User: The target is a bacterial RidA family protein, with this sequence: MFKPISTNQAPAAIGPYSQAVDLGNMLFISGQIPLDPNTMEFVSEDIEAQTHQVMKNVGAILKEAGLDYQHLAKASIFLDSMDDFSKVNDIYASYLSEPYPARAAVEVSRLPKGAKVEIEAIAVKN

The starting nanobody, numbered sequentially like the target, is: QVQLVESGGGLVQPGRSLRLSCAASGYTISGEGMAWYRQAPGKQRELVASISNSGRTYYADSVKGRFTISRDNGKNTVYLQMNSLKPEDTAVYYCNVPSKDYWGQGTQVTVSS

The predicted pose of the binder on its target:
Amino acid sequence: MFKPISTNQAPAAIGPYSQAVDLGNMLFISGQIPLDPNTMEFVSEDIEAQTHQVMKNVGAILKEAGLDYQHLAKASIFLDSMDDFSKVNDIYASYLSEPYPARAAVEVSRLPKGAKVEIEAIAVKN
Amino acid sequence: QVQLVESGGGLVQPGRSLRLSCAASGYTISGEGMAWYRQAPGKQRELVASISNSGRTYYADSVKGRFTISRDNGKNTVYLQMNSLKPEDTAVYYCNVPSKDYWGQGTQVTVSS
């Protein structure tokens, strides 16, 4: 049985999902878009600011679970345009240290609410 | 104990410059991503500038061309040079270490006639 994770330091789950679910040794983190957790609006139209906020949302969920970015084992990066990849990658890397999580990055037709970036992740407790 | 201390804020007239400093203690910032945020009263906190661990910089459109983020690793300090200040730049400015989610206490910048 999984345990849902919830924090007001990340955008509230306003649908049939949890911010994350804890499976014991693993944490599954729902895809984060660049919403400010207080206003529930996008922090900016700029991809760099959006990426910072997505990573902060992931970090807040990790912290609520007693983890941090070093526990990330897998990240899936969804982009509205692959032209943003180098900017997203550079900022994403600034939140991490070696060893890095496994990763995929793909371009999609649309993201929720017109976001330019969404990241879902899996963390492993050591 | 990790501490980030911002300084250099104050009251200035429009068009003037300020340089904010963020001195780190208990943590080495060399090679780290660093960011400056600001929060005006009644507004959400917004990203102003960042420098990645590879050295790539980002600036919000509202400050691009006027603000410069830099660091002095010998002093374990990050700077925000703010030129051509406008009343819209009035806010509390915070420095941040993204990888650890460390924040300073903030320094007030007020730009008014």

Expert: Every structure and effect here comes from a computer prediction of the interface, with nothing measured in a lab.

User: What does P98K do to the binder?

Expert: It is expected to reduce affinity sharply. P98 in CDR3 rests against the target's Y95, and with lysine there the complex has no reliable pose. A positive charge may sit poorly near the target's K56.

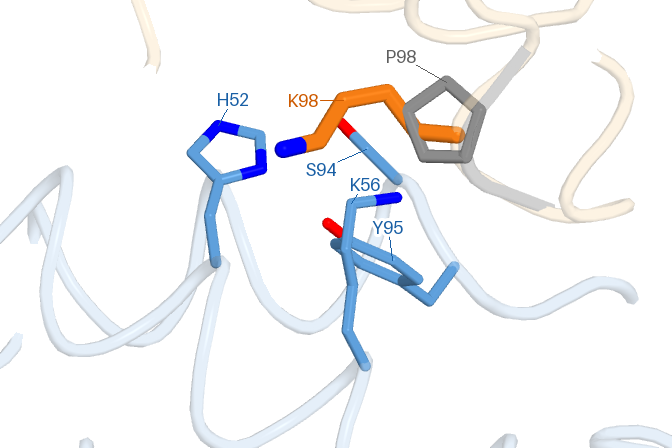
P98K overlaid on the parent's pose near target H52, K56, S94 and Y95, with the old side chain gray, the new one orange and target residues blue. Only one of the repeated predictions is pictured each time, with dashes for its possible hydrogen bonds; a bond that most other predictions lack is treated as absent in the text.

User: And N96Q, also in CDR3?

Expert: A large loss of affinity is expected. The binder's N96 hydrogen-bonds to the target's K56, whereas the glutamine variant cannot be placed with confidence. The amide is the same, so the extra length probably spoils the fit.

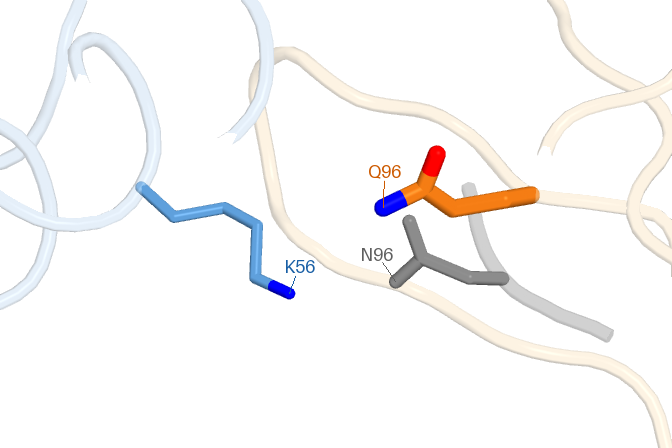
N96Q beside target K56.

User: What about E32N/S52Y?

Expert: This pair is expected to reduce affinity greatly. Position 32 in CDR1 makes no lasting contact either way. In CDR2, S52 hydrogen-bonds to the target's D90, while tyrosine bonds to the target's H52 and lies against D90, I91 and S94. The binder shifts, gaining some contacts but losing those of its Y37, S50 and N53. Tyrosine's bulk may force that move, though neither replacement is tested alone.

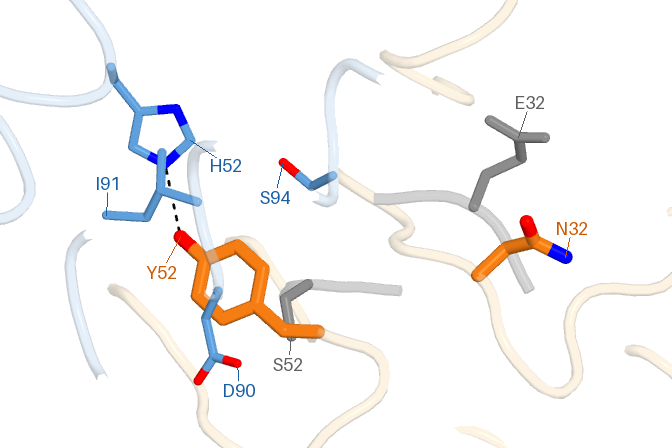
E32N/S52Y with target H52, D90, I91 and S94.

User: How does G33T/S52Q/D101S fare?

Expert: Affinity is expected to fall steeply, and no dependable pose emerges. In the parent sequence, G33 grazes the target's S94, S52 bonds to D90, and D101 in CDR3 forms a salt bridge with the target's K56. Crowding or the lost charge could be responsible, but the effects cannot be separated.

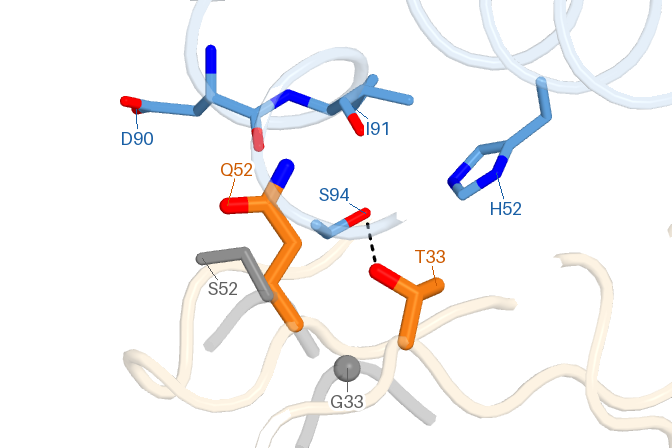
The G33T and S52Q replacements near target H52, D90, I91 and S94.

User: What happens with G33E/P98N?

Expert: The expected result is much lower affinity. G33's light touch on the target's S94 and P98's contact with Y95 give way to an uncertain pose. Glutamate brings bulk and negative charge near the target's D90, although asparagine could equally be the problem.

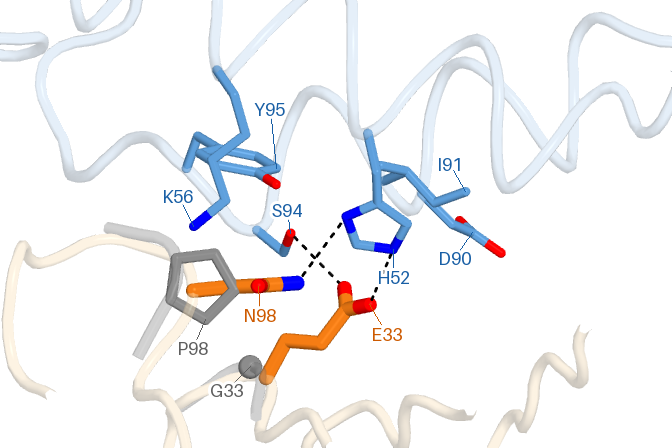
G33E/P98N with target H52, K56, D90, I91, S94 and Y95.

User: And R56K/P98S/S99R?

Expert: Together they are expected to enhance affinity, so this variant becomes the parent sequence. The binder's K56 in CDR2 still leans on the target's D90, but without arginine's salt bridge. S98 and R99 both keep contact with Y95, and the binder's N53 now also nestles against S94. These modest changes do not clearly explain the gain or single out one replacement.

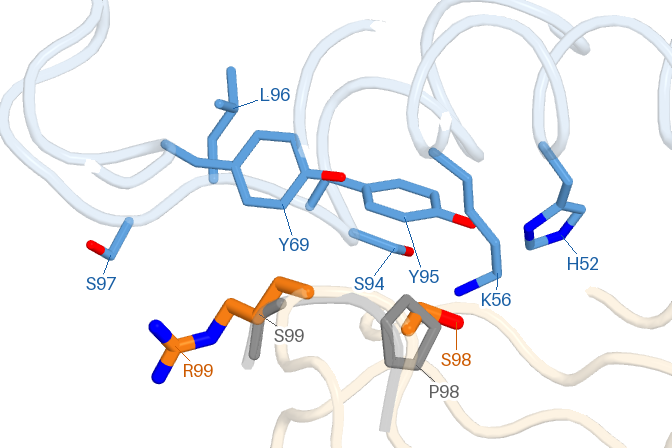
The P98S and S99R replacements near target Y69, S94, Y95, L96 and S97.

User: What if S98P/R99S restores the original CDR3?

Expert: That is expected to reduce affinity severely. S98 and R99 both touch the target's Y95, but the reverted design finds no convincing pose. It differs from the start only by R56K, so lysine alone does not account for the previous gain.

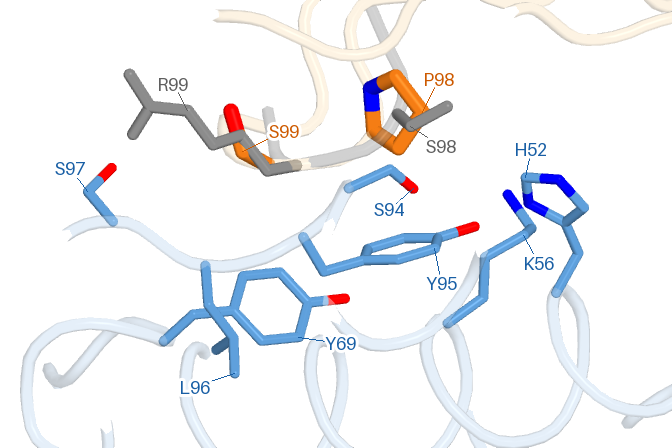
S98P/R99S near target H52, K56, Y69, S94 and Y95.

User: How about S50D/Y58K in CDR2?

Expert: Much weaker affinity is expected, with no trustworthy pose. The binder's S50 hydrogen-bonds to the target's H52, while Y58 bonds to D46 and lies against D46 and E48. Lysine might seem suited to those acids, but it lacks the ring's flat surface, and aspartate may be costly to bury beside H52. Either could drive the loss.

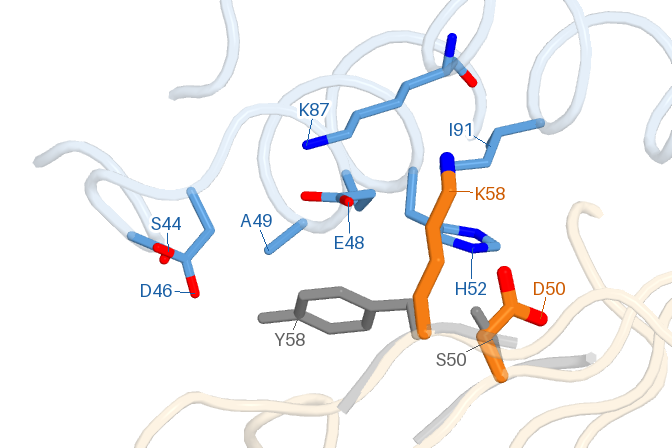
S50D/Y58K overlaid on the parent's pose near target D46, E48, A49 and H52.

User: What does R99S do alone?

Expert: It is expected to reduce affinity substantially. Serine still touches the target's Y95, and the binder's K56 gains a salt bridge to D90. However, the binder's S52 loses its bond to D90, S50 its packing against H52, and Q44 its contact with D36. In this parent sequence, arginine seems to help hold the wider interface in place.

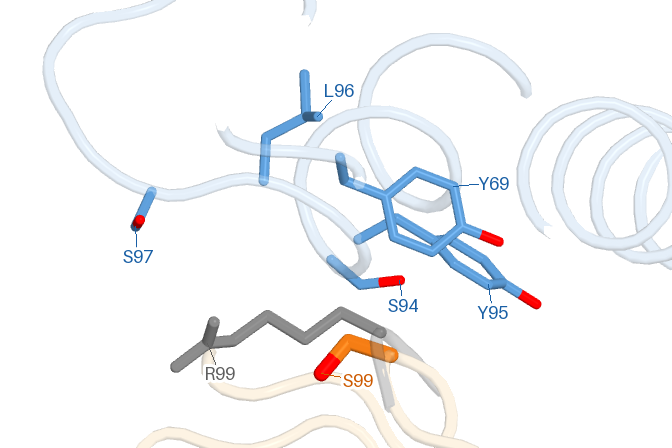
R99S with target Y69, S94, Y95, L96 and S97.

User: And S52T?

Expert: Affinity is expected to stay about the same, and the parent sequence is kept. Threonine trades serine's bond to the target's D90 for contact with S94. The binder's S54 also lets go of D90, and Q44 leaves T39. In return, the binder's K56 forms a salt bridge with D90, and S98 makes a backbone hydrogen bond with the target's K56. The changes appear to balance.

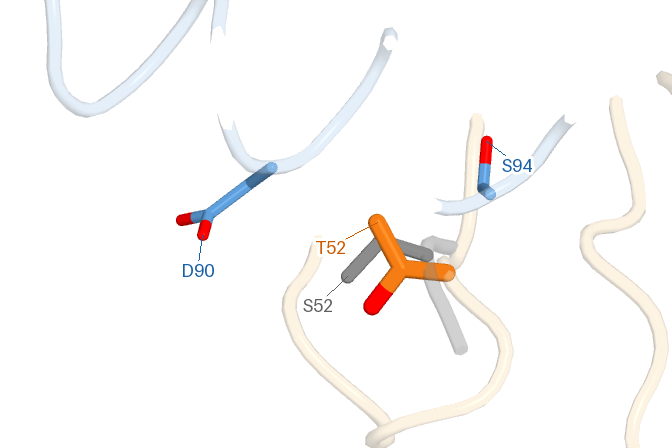
S52T with target D90 and S94.

User: What comes of S98T?

Expert: A marked drop in affinity is expected. Threonine keeps the contact with the target's Y95, adds one with H52 and makes a backbone hydrogen bond with the target's K56. The binder's K56 also pairs with D90, but Q44, S50 and S52 lose contacts with T39, H52 and D90, respectively. Branching next to the backbone may disturb how the binder sits.

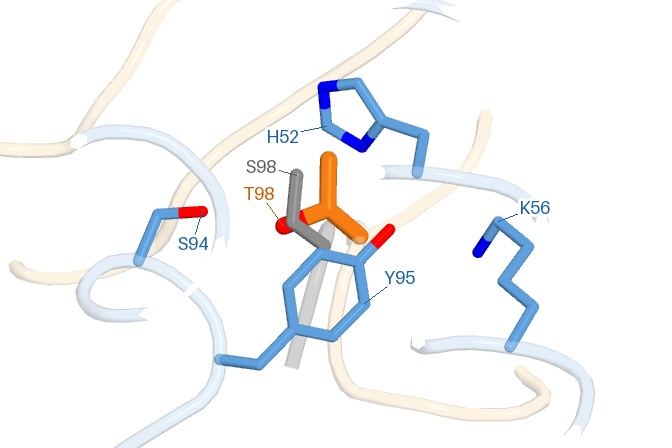
S98T with target H52, K56, S94 and Y95.

User: How does Y58H/S98M compare?

Expert: It is expected to leave affinity essentially unchanged, so it is not carried forward. Histidine gives up tyrosine's bond to the target's D46, bonds to D90 and touches E48, K87 and I91. Methionine reaches H52 and S94 as well as Y95. The binder's K56 and K64 gain salt bridges, but its D61 nears the like-charged E48, and Q44, S52 and N53 lose contacts. Position 98 can apparently hold a long, flexible side chain, at least alongside H58.

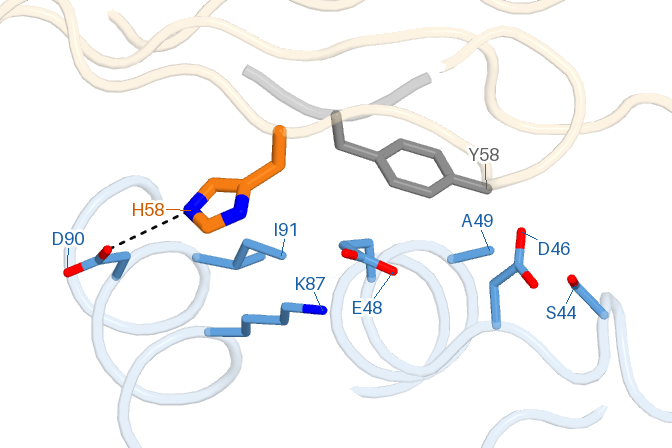
The Y58H replacement near target D46, E48, K87, D90 and I91.

User: What about S52T/S98P/R99S?

Expert: This combination is expected to reduce affinity. P98 and S99 still meet the target's Y95, while T52 touches D90 without serine's hydrogen bond. The binder's K56 gains a salt bridge to D90, but S54 loses its bond there and N53 its packing on S94. The loss is milder than with S98P/R99S alone, suggesting that threonine's effect depends on the rest of the sequence.

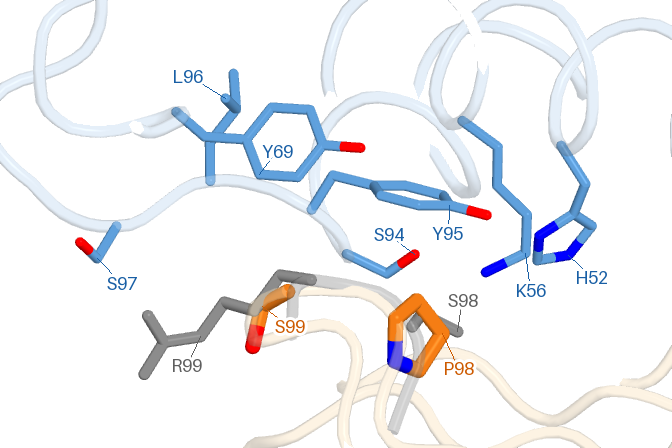
The S98P and R99S replacements near target H52, K56, S94 and Y95.

User: And N53K/R99S?

Expert: Enhanced affinity is expected, and this variant becomes the parent sequence. In CDR2, K53 keeps asparagine's backbone hydrogen bond and packing with the target's S94, but swaps a bond to the backbone of A93 for one to the backbone of L96. S99 touches Y95, as arginine does. Since R99S alone is strongly unfavorable, the credit goes to N53K. Lysine's length probably lets it reach the loop just beyond the target's helix.

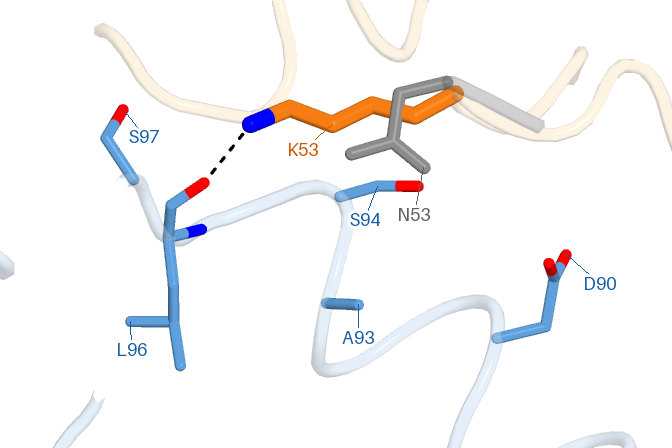
The N53K replacement with target D90, A93, S94, L96 and S97.

User: What is the effect of S54D/V97I/S99Y?

Expert: Affinity is expected to decline sharply, and the binder's placement becomes uncertain. In the parent sequence, S54 bonds to the target's D90, V97 brushes the target's K56, and S99 touches Y95. Aspartate could repel D90, and the larger CDR3 side chains could crowd the interface, but their shares are unknown.

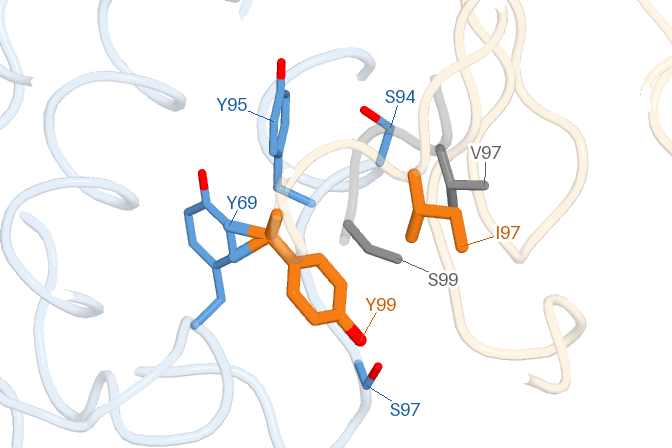
The V97I and S99Y replacements near target Y69, S94, Y95 and S97.

User: And K56N in the binder?

Expert: This replacement is expected to enhance affinity and is carried forward. Lysine only rests against the target's D90, whereas asparagine keeps that contact and adds a hydrogen bond. The short amide seems well placed to join the binder's S52 and S54 around the carboxylate.

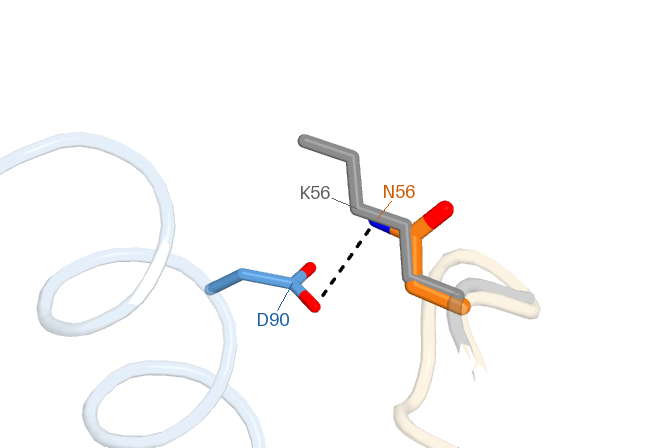
K56N beside target D90.

User: Which design is best overall?

Expert: The one carrying N53K/R56N/P98S relative to the start. It has a confidently modelled interface and far higher predicted affinity.

Its sequence is: QVQLVESGGGLVQPGRSLRLSCAASGYTISGEGMAWYRQAPGKQRELVASISKSGNTYYADSVKGRFTISRDNGKNTVYLQMNSLKPEDTAVYYCNVSSKDYWGQGTQVTVSS

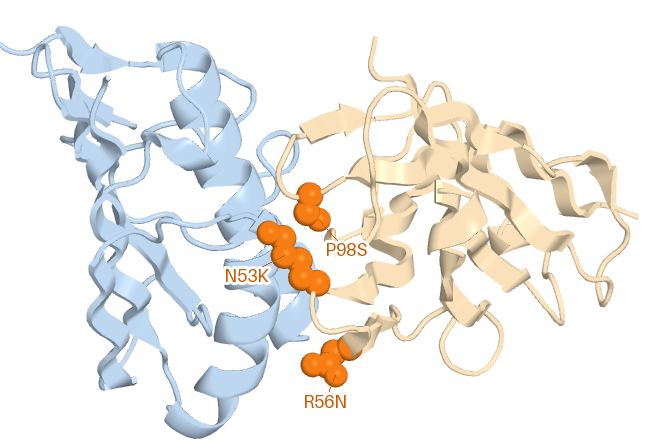
The final complex, with the target pale blue, the binder pale orange and side chains that differ from the start as orange spheres.

User: What does this target want from a binder?

Expert: The predictions favor compact, neutral hydrogen-bond donors around the target's D90, supplied by the binder's S52, S54 and N56. A salt bridge to D90 does not by itself bring a gain. They also favor lysine at binder position 53, reaching the target's L96 backbone.

Along the target's other contacted helix, the binder's S50 bonds to H52, L47 gives hydrophobic contact with A49 and H52, and N96 bonds to the target's K56. The binder's Y58 lays its ring against E48 and A49 while bonding to D46. Serines at binder positions 98 and 99 suit the target's Y95, provided K53 is present.

In the binder, the predictions argue against lysine or threonine at 98 and glutamine at 96. Larger residues at 33, tyrosine or glutamine at 52 and acids at 50 or 54 also look risky, though they appear only in combinations. Above all, avoid gaining local contacts at the cost of the hydrogen bonds to the target's H52, D90 and S94 without making up for them elsewhere.